Client: The target is an HTH arsR-type domain-containing protein from Thermoprotei: MGRPADADQYVRVLRLLVNTLKDDVRVSLLVELATQGPCSLHSLSRRLGVGHRKVGRALKQLESLGVIRVHSITAGGGRKYKFYSVDEAVGSVLREALKSSHTPT

The starting antibody Fv has heavy (HC) and light (LC) chains, each numbered sequentially: VH: QVQLVQSGAEVAKPGTSVKLSCKASGYDFTEGVLQWVKQRPGQGLEWIGTIYINEGVAGYAQKFQGKATLTADKSSKTVYMHLSSLASEDSAVYYCARPNYPQLGGLAYWGQGTSVTVSS VL: DIVMTQSHLSMSTSLGDPVSITCKASQDVKNYLAWYQQKPGQSPRRLIYSASLRDIGVPDRFTGSGAGTDFTFTISSVQAEDLAVYYCQQYESLPFTFGGGTKLEIK

Predicted complex (target, then binder):
């Protein structure tokens, strides 16, 4: 809540969000991750009603922008799982914005 | 408010196993992760592993692969950690913890810890 | 695994003085770094996340700075209740490793 200490973080987050705001799928994914937590691609595709390939491309774009994170776990039998989460500074700004408005998502 | 309540102290013999629990309340249990941390007497913190509750998928630090197994029971809002083939170096306090908001690290909420003593 | 190194195992300081605790990562962890305080007999408490953001209820005297591989945790004016061990932790890559801890003693 300290405004002077947080100002640089707001500027950083706004710069990261510029390209995200150009695409409805990317915005929906980011809001979902900021409010619902770490998700697999399959879960995100199901929740948003968007095909796996569109979700996958959007997730790669968000990762390259630095607004989301990806962690991989290899389970028994060699099966690999990817989990996506929001960057904490980005998530913090988004959640504050969602609290002060009607949450469309 | 978020609470993580851990099971009571355990005393076990070498070569046996123990199952620790961490009961969560005050939030949607299925929306995140729970992580486990080890602390031997007078020593620092060691990260053990994480479990993604909704998917039931766990990942471990290499040191703990084969030693620790994480599972979740969504109906009781409880995560379990099974420690196998106990040895003296497994004597420690074990914490469950989670981030605030849906993040993977930066542990905001901690349980009270469970002491495990492996006695000869 | 990313090794987190806190070069000072302990530090001694006087009430009211500033103190800085350092943490170095073996690889770039960006800003995914947290600082924890552990008082004797208690669970750890997170004070700082994202390298520089204070948790709710954490006094202004606690600050974090740095990015990449070099991080600093500063207490601007040490108080008696600050007697604790302080840990850094990276959470950029699994496993989310901790530093070895720095014990702050007040004299």
């Amino acid at each position: 809540m300290g405004r002077p200490a947080d100002a640089d973080q707001y500027v950083r987050v706004l710069r990261l969000l510029v390209n995200t705001l150009k695409d409805d799928v990317r915005v929906s994914l980011l809001v979902e991750l900021a409010t619902q937590g770490p998700c697999s691609l399959h879960s995100l595709s199901r929740r948003l009603g968007v095909g796996h390939r569109k979700v996958g491309r959007a997730l790669k774009q968000l990762e390259s922008l630095g607004v989301i994170r990806v962690h991989s776990i290899t389970a028994g039998g060699g099966r690999k799982y990817k989990f996506y989460s929001v960057d904490e500074a980005v998530g913090s700004v988004l959640r504050e914005a969602l609290k002060s408005s009607h949450t469309p998502t | 408010q978020v609470q993580l309540v851990q099971s009571g102290a355990e005393v076990a013999k070498p070569g046996t196993s123990v199952k620790l629990s961490c009961k969560a309340s005050g939030y949607d249990f299925t929306e995140g992760v729970l992580q486990w941390v080890k602390q031997r007497p007078g020593q620092g913190l060691e990260w053990i592993g994480t479990i993604y509750i909704n998917e039931g998928v766990a990942g471990y630090a290499q040191k703990f692969q084969g030693k620790a197994t994480l599972t979740a029971d969504k109906s009781s809002k409880t995560v379990y950690m099974h420690l196998s083939s106990l040895a003296s170096e497994d004597s420690a306090v074990y914490y469950c913890a989670r981030p605030n908001y849906p993040q993977l690290g930066g542990l905001a909420y901690w349980g009270q810890g469970t002491s495990v003593t492996v006695s000869s | 695994d990313i090794v987190m190194t806190q070069s000072h195992l302990s530090m001694s300081t006087s009430l009211g003085d500033p103190v800085s605790i350092t943490c170095k990562a073996s690889q770039d962890v960006k800003n995914y770094l947290a600082w924890y305080q552990q008082k004797p007999g208690q669970s750890p408490r997170r004070l700082i996340y994202s390298a520089s953001l204070r948790d709710i209820g954490v006094p202004d005297r606690f600050t974090g700075s740095g990015a990449g591989t070099d991080f600093t945790f500063t207490i601007s004016s040490v108080q008696a209740e600050d007697l604790a061990v302080y840990y850094c932790q990276q959470y950029e890559s699994l496993p989310f490793t901790f530093g070895g801890g720095t014990k702050l003693e007040i004299k």

Consultant: Every structure and binding outcome discussed here is a computed prediction, not a measurement.

Client: What happens with leucine in place of HC Gly32 and threonine in place of LC Ser93? The glycine grazes target Pro38, and the serine grazes target His71.

Consultant: Predicted affinity falls. The leucine only brushes target Gln36, and the threonine finds no lasting partner. Nearby HC Phe29 and Val33 gain contacts, so the contacts do not readily explain the decline.

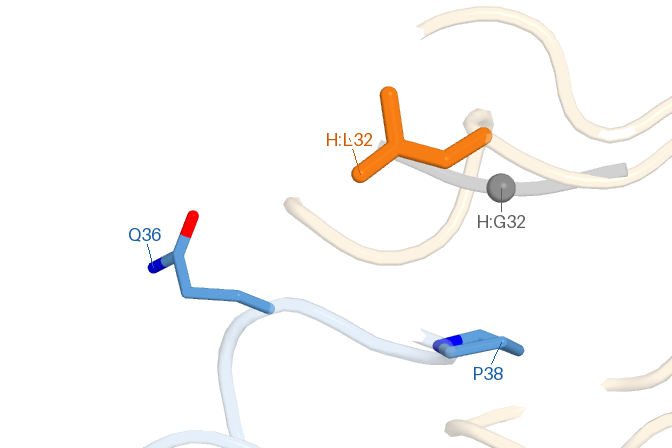
Leucine in place of HC Gly32, with the old residue gray, the new one orange, and target Gln36 and Pro38 blue. Each close-up shows one of several predicted models, with close polar atoms joined by dashes; the text follows the consensus of the predictions, so the two can differ.

Client: How about isoleucine in place of HC Val57 and leucine in place of HC Gln103? The valine lies against target Ile73, Tyr81 and Phe83, the glutamine against target Glu88.

Consultant: This scores below the start. The isoleucine loses target Ile73, while the leucine stays against target Glu88. A nonpolar side chain may suit that acid poorly, but neither mutation is tested alone.

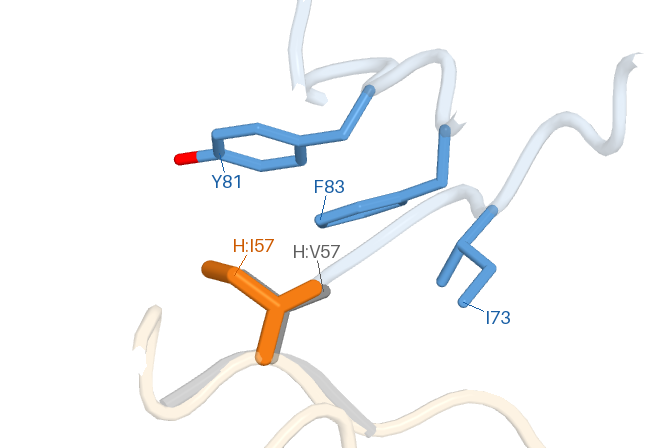
Isoleucine in place of HC Val57, with target Ile73, Tyr81 and Phe83.

Client: And phenylalanine in place of that same HC Val57, with aspartate in place of HC Pro102, which touches target Ala34, Thr35 and Arg95?

Consultant: Predicted affinity is about unchanged. The phenylalanine adds target Ala75, and the aspartate meets target Val86 and forms a salt bridge with Arg95. Losses elsewhere, including the hydrogen bond from LC Tyr32 to target Asp87, may cancel those gains.

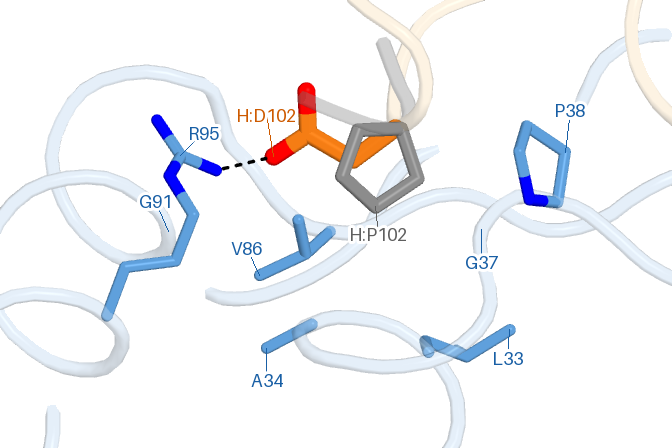
Aspartate in place of HC Pro102, with target Ala34, Val86 and Arg95.

Client: What if isoleucine in place of HC Val57 comes with lysine in place of HC Glu31, which skims target Gln36 and Pro38?

Consultant: It scores about level with the start, which remains the working design. The lysine settles against target Gln36, and the isoleucine again loses target Ile73. LC Glu92 gains a salt bridge to target Arg69 but drops its backbone hydrogen bond to target His71, perhaps an even trade.

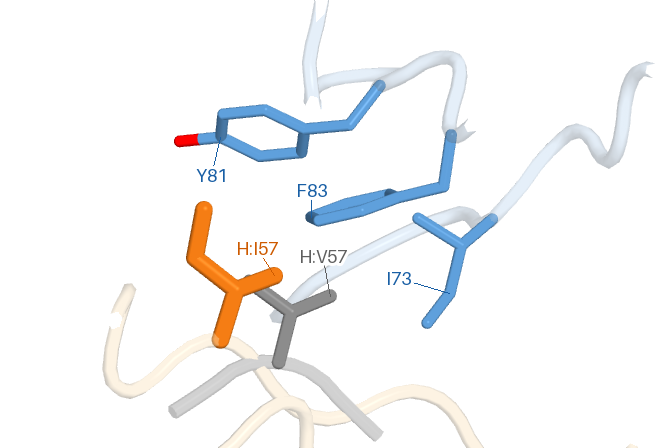
Isoleucine in place of HC Val57, beside target Ile73, Tyr81 and Phe83.

Client: Consider phenylalanine in place of HC Tyr52, valine in place of HC Tyr101 and serine in place of HC Leu104. On the target, the first tyrosine contacts Pro38, Ile73 and Phe83, the second grazes Arg95, and the leucine meets Pro38 and Ser85.

Consultant: The combination is computed to be unfavorable. The phenylalanine keeps the same partners, and the valine brushes target Thr35 and Arg95. The serine hydrogen-bonds to target His71 and Ser85 but leaves Pro38, so polar bonds may be poor compensation for lost nonpolar contact.

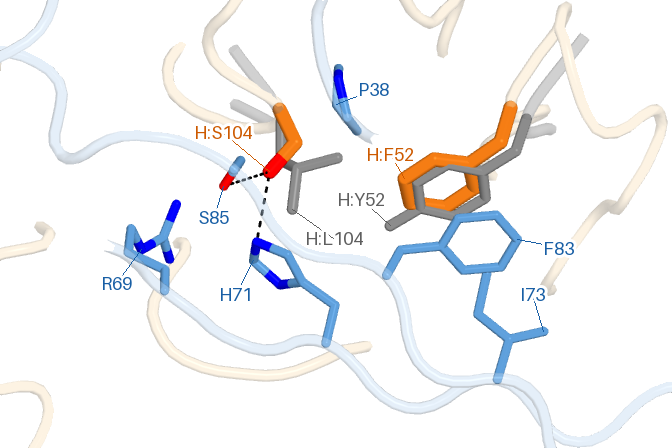
Phenylalanine in place of HC Tyr52 and serine in place of HC Leu104, with target Pro38, His71, Phe83 and Ser85.

Client: What about aspartate in place of HC Gly59, which skims target Ile73, and histidine in place of LC Leu94, which rests on target His71?

Consultant: That design is predicted to bind more weakly. The histidine leaves target His71 and only grazes Ile73. The aspartate presses against that isoleucine, where burying a charge is probably costly.

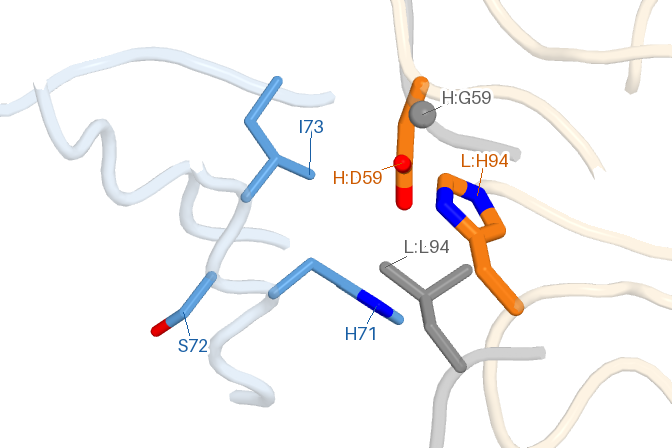
Histidine in place of LC Leu94 and aspartate in place of HC Gly59, with target His71, Ser72 and Ile73.

Client: Take arginine in place of HC Tyr52 and isoleucine in place of LC Arg54. The tyrosine sits among target Pro38, Ile73 and Phe83, while LC Arg54 has no consistent contact.

Consultant: Predicted affinity falls sharply, and the binder cannot be placed reliably enough to read its contacts. A charge replacing a ring in that nonpolar patch is the likelier cause, though it is not isolated.

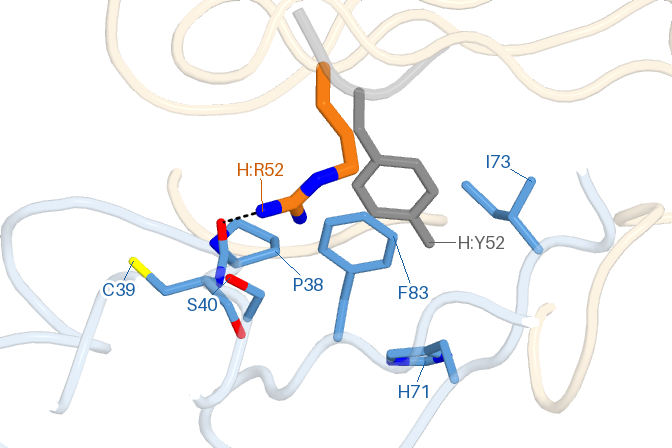
Arginine in place of HC Tyr52, with target Pro38, Ile73 and Phe83.

Client: How do serine in place of HC Pro102, leucine in place of HC Gln103 and glutamine in place of LC Glu92 fare? The old HC pair touches target Ala34, Thr35, Arg95 and Glu88, and the glutamate makes backbone hydrogen bonds to target Arg69 and His71.

Consultant: They score far below the start. The modelled arrangement is too uncertain for contacts to explain why.

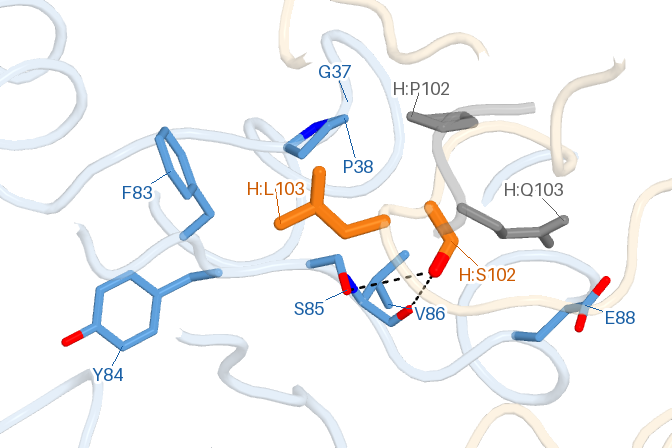
Serine in place of HC Pro102 and leucine in place of HC Gln103, with target Pro38, Val86 and Glu88.

Client: Suppose we combine phenylalanine in place of HC Tyr52, isoleucine in place of HC Val57 and glutamine in place of LC Glu92. The old HC residues cover target Pro38, Ile73, Tyr81 and Phe83, and the glutamate bonds to target Arg69 and His71.

Consultant: Predicted affinity rises, and this becomes the working design. The phenylalanine retains its partners, the isoleucine holds target Tyr81 and Phe83, and the glutamine keeps the backbone bond to target Arg69. HC Tyr60 gains a backbone-to-backbone hydrogen bond with target Thr74 and lies against Ala75 and Gly76, which may explain the benefit. Each mutation has appeared in a design that did not improve, so none earns the credit alone.

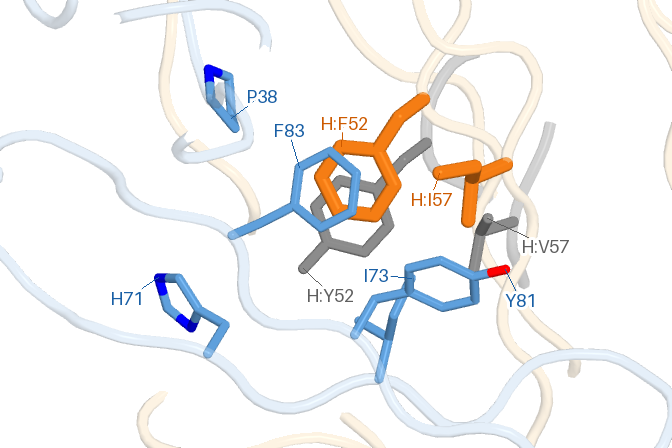
Phenylalanine in place of HC Tyr52 and isoleucine in place of HC Val57, with target Pro38, Ile73, Tyr81 and Phe83.

Client: From there, what of threonine in place of HC Phe52, leucine in place of HC Ile57 and serine in place of HC Pro102? The first two cover that nonpolar patch, and the proline now touches target Ala34.

Consultant: This scores below the working design. The serine keeps target Ala34, but the threonine retains only target Phe83, which the leucine scarcely reaches. Thinner coverage of the patch is a plausible cause.

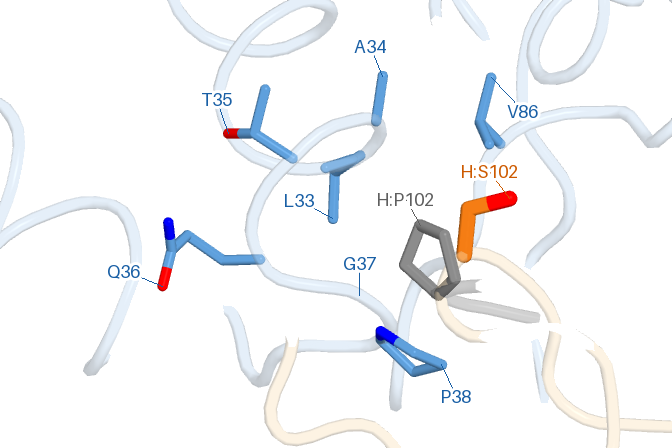
Serine in place of HC Pro102, with target Ala34, Thr35 and Pro38.

Client: And isoleucine in place of HC Val33, phenylalanine in place of HC Tyr109 and glutamine in place of LC Tyr32? The valine grazes target Pro38, HC Tyr109 has no stable partner, and LC Tyr32 lies against target Arg69 and hydrogen-bonds to Asp87.

Consultant: Together they are computed to be unfavorable. Neither new HC residue engages the target steadily. The glutamine keeps target Arg69 but loses Asp87, and LC Tyr91 sheds contacts too, suggesting that the lost ring helps organize this region.

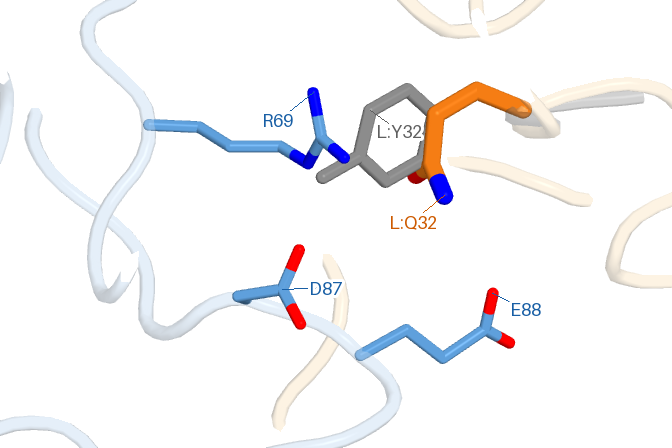
Glutamine in place of LC Tyr32, with target Arg69, Asp87 and Glu88.

Client: What about glutamate in place of HC Asn100, which lacks a regular contact, and phenylalanine in place of LC Leu94, now against target Ile73?

Consultant: Predicted affinity hardly moves, and neither is kept. The glutamate remains unengaged, while the phenylalanine reaches target His71 as well as Ile73. A larger nonpolar group seems tolerated there.

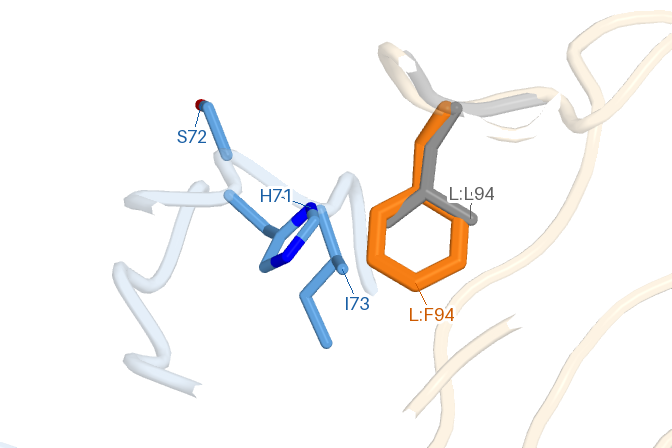
Phenylalanine in place of LC Leu94, with target His71, Ser72 and Ile73.

Client: Consider tryptophan in place of HC Asn54, methionine in place of HC Ala58 and histidine in place of LC Tyr91. On the target, the asparagine skims Ser43 and Arg47, and the alanine skims Ile73 through Gly76. The tyrosine hydrogen-bonds to target Glu88 and, through backbone, to Arg69.

Consultant: The design is predicted to bind far more weakly. The tryptophan meets target Arg47, and the methionine stays peripheral. The histidine still touches target Glu88 but loses that hydrogen bond, and HC Tyr60 releases target Thr74 through Gly76. Either loss could matter.

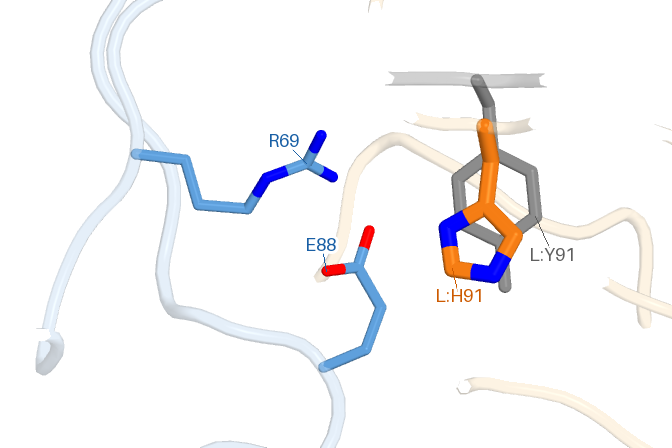
Histidine in place of LC Tyr91, with target Arg69 and Glu88.

Client: How about methionine in place of HC Leu104, now against target Pro38 and His71, and lysine in place of LC Leu94, against target Ile73?

Consultant: Predicted affinity falls steeply. Both keep their partners, and the lysine adds a hydrogen bond to the backbone of target Ser72. The cost may be indirect, since HC Glu55 and Tyr60 lose their bonds to the target backbone at Ser40 and Thr74.

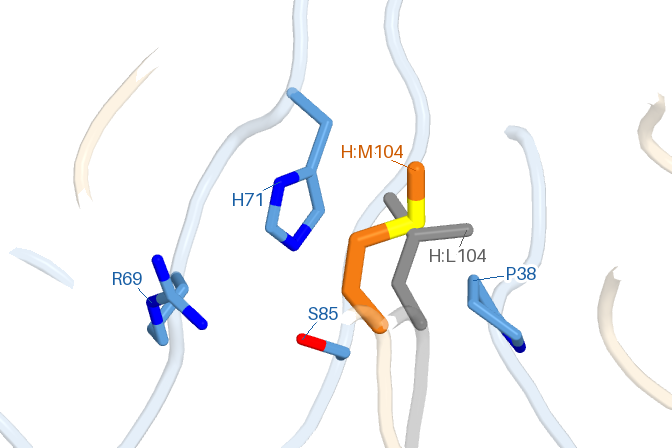
Methionine in place of HC Leu104, with target Pro38 and His71.

Client: Take tryptophan in place of HC Glu55, glutamine in place of HC Gly59 and phenylalanine in place of HC Pro102. On the target, the glutamate hydrogen-bonds to Ser40 and Ser43 and touches Phe83, the glycine grazes Ile73 through Ala75, and the proline meets Ala34.

Consultant: This scores far below the working design. The tryptophan contacts target Ser40, Tyr81 and Phe83 without the old hydrogen bonds, the glutamine bonds to target Thr74, and the phenylalanine adds target Val86, Gly91 and Arg95. However, the binder shifts and HC Tyr60 loses its backbone bond, so the added bulk probably disturbs the fit.

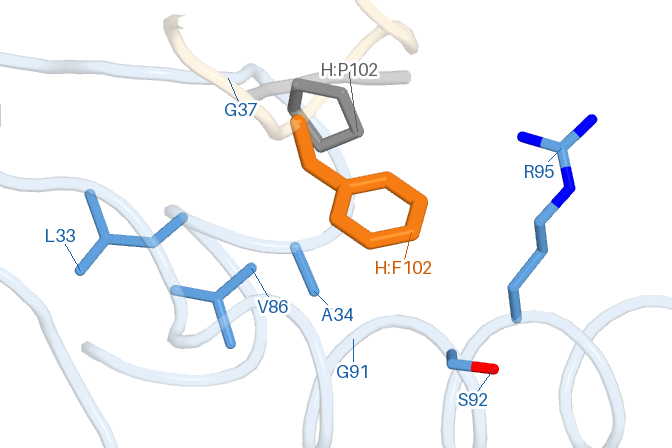
Phenylalanine in place of HC Pro102, with target Ala34, Val86, Gly91 and Arg95.

Client: What happens with lysine in place of HC Glu31 and valine in place of HC Tyr101? The old residues now rest on target Gln36 and Arg95, respectively.

Consultant: This is predicted to bind more tightly and becomes the working design. The lysine keeps target Gln36, and the valine skims target Ala34 through Pro38. HC Gly32 gains a backbone-to-backbone hydrogen bond with target Gln36, and HC Val33 meets target Pro38, suggesting a closer fit of that binder loop. Both mutations appeared earlier in designs that did not improve, so context seems to matter.

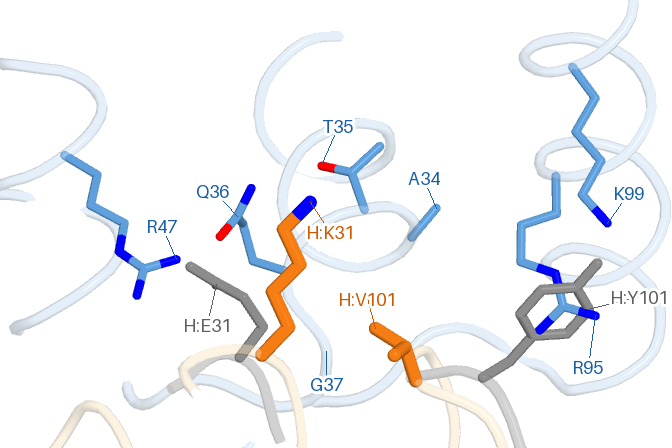
Valine in place of HC Tyr101 and lysine in place of HC Glu31, with target Ala34, Gln36 and Arg95.

Client: And proline in place of LC Tyr49, which lies against target Glu88, with tryptophan in place of LC Leu53, which brushes target Gln9?

Consultant: The pair is computed to be roughly neutral and is not kept. The tryptophan spreads across target Arg3, Pro4, Gln9, Ala89 and Ser92, while the proline hardly reaches target Glu88. Gain and loss may offset each other.

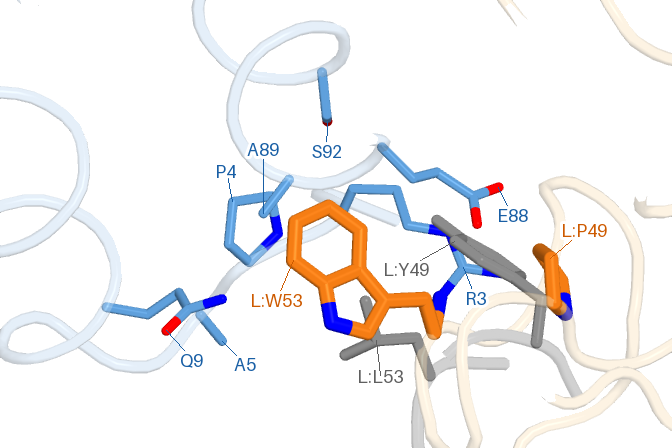
Tryptophan in place of LC Leu53 and proline in place of LC Tyr49, with target Arg3, Gln9, Glu88 and Ser92.

Client: Which design is best overall?

Consultant: The one carrying HC Lys31, Phe52, Ile57 and Val101 with LC Gln92. It scores far above the start, with a confidently predicted interface: VH: QVQLVQSGAEVAKPGTSVKLSCKASGYDFTKGVLQWVKQRPGQGLEWIGTIFINEGIAGYAQKFQGKATLTADKSSKTVYMHLSSLASEDSAVYYCARPNVPQLGGLAYWGQGTSVTVSS VL: DIVMTQSHLSMSTSLGDPVSITCKASQDVKNYLAWYQQKPGQSPRRLIYSASLRDIGVPDRFTGSGAGTDFTFTISSVQAEDLAVYYCQQYQSLPFTFGGGTKLEIK

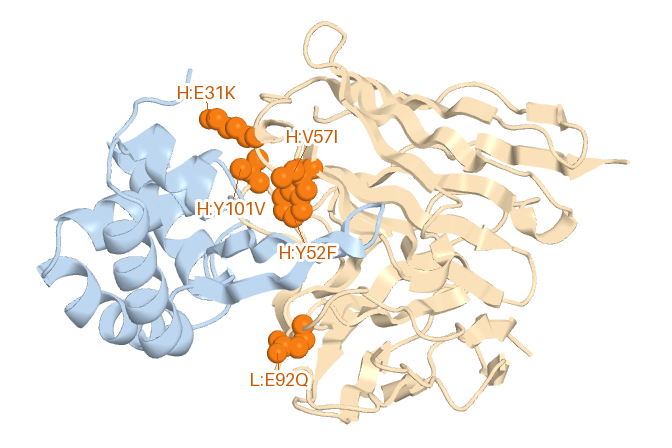
The final complex, with the target pale blue, the binder pale orange and side chains that differ from the start as orange spheres.

Client: So what does this target want from a binder?

Consultant: The predictions favor nonpolar cover over target Pro38, Ile73, Tyr81 and Phe83: an aromatic ring at HC position 52, a branched side chain like HC Ile57, HC Leu104, and leucine or phenylalanine at LC position 94. Around that core they favor hydrogen bonds, from HC Glu55 to target Ser40 and from LC Tyr32 and Tyr91 to target Asp87 and Glu88. The improvements also coincide with backbone pairing by unmutated residues, HC Tyr60 with target Thr74 and HC Gly32 with target Gln36.

They disfavor charged or small polar residues in the core, replacing those LC tyrosines, and bulk that shifts the binder, even when it adds contacts. Because the mutations always come in groups, these preferences remain inferences.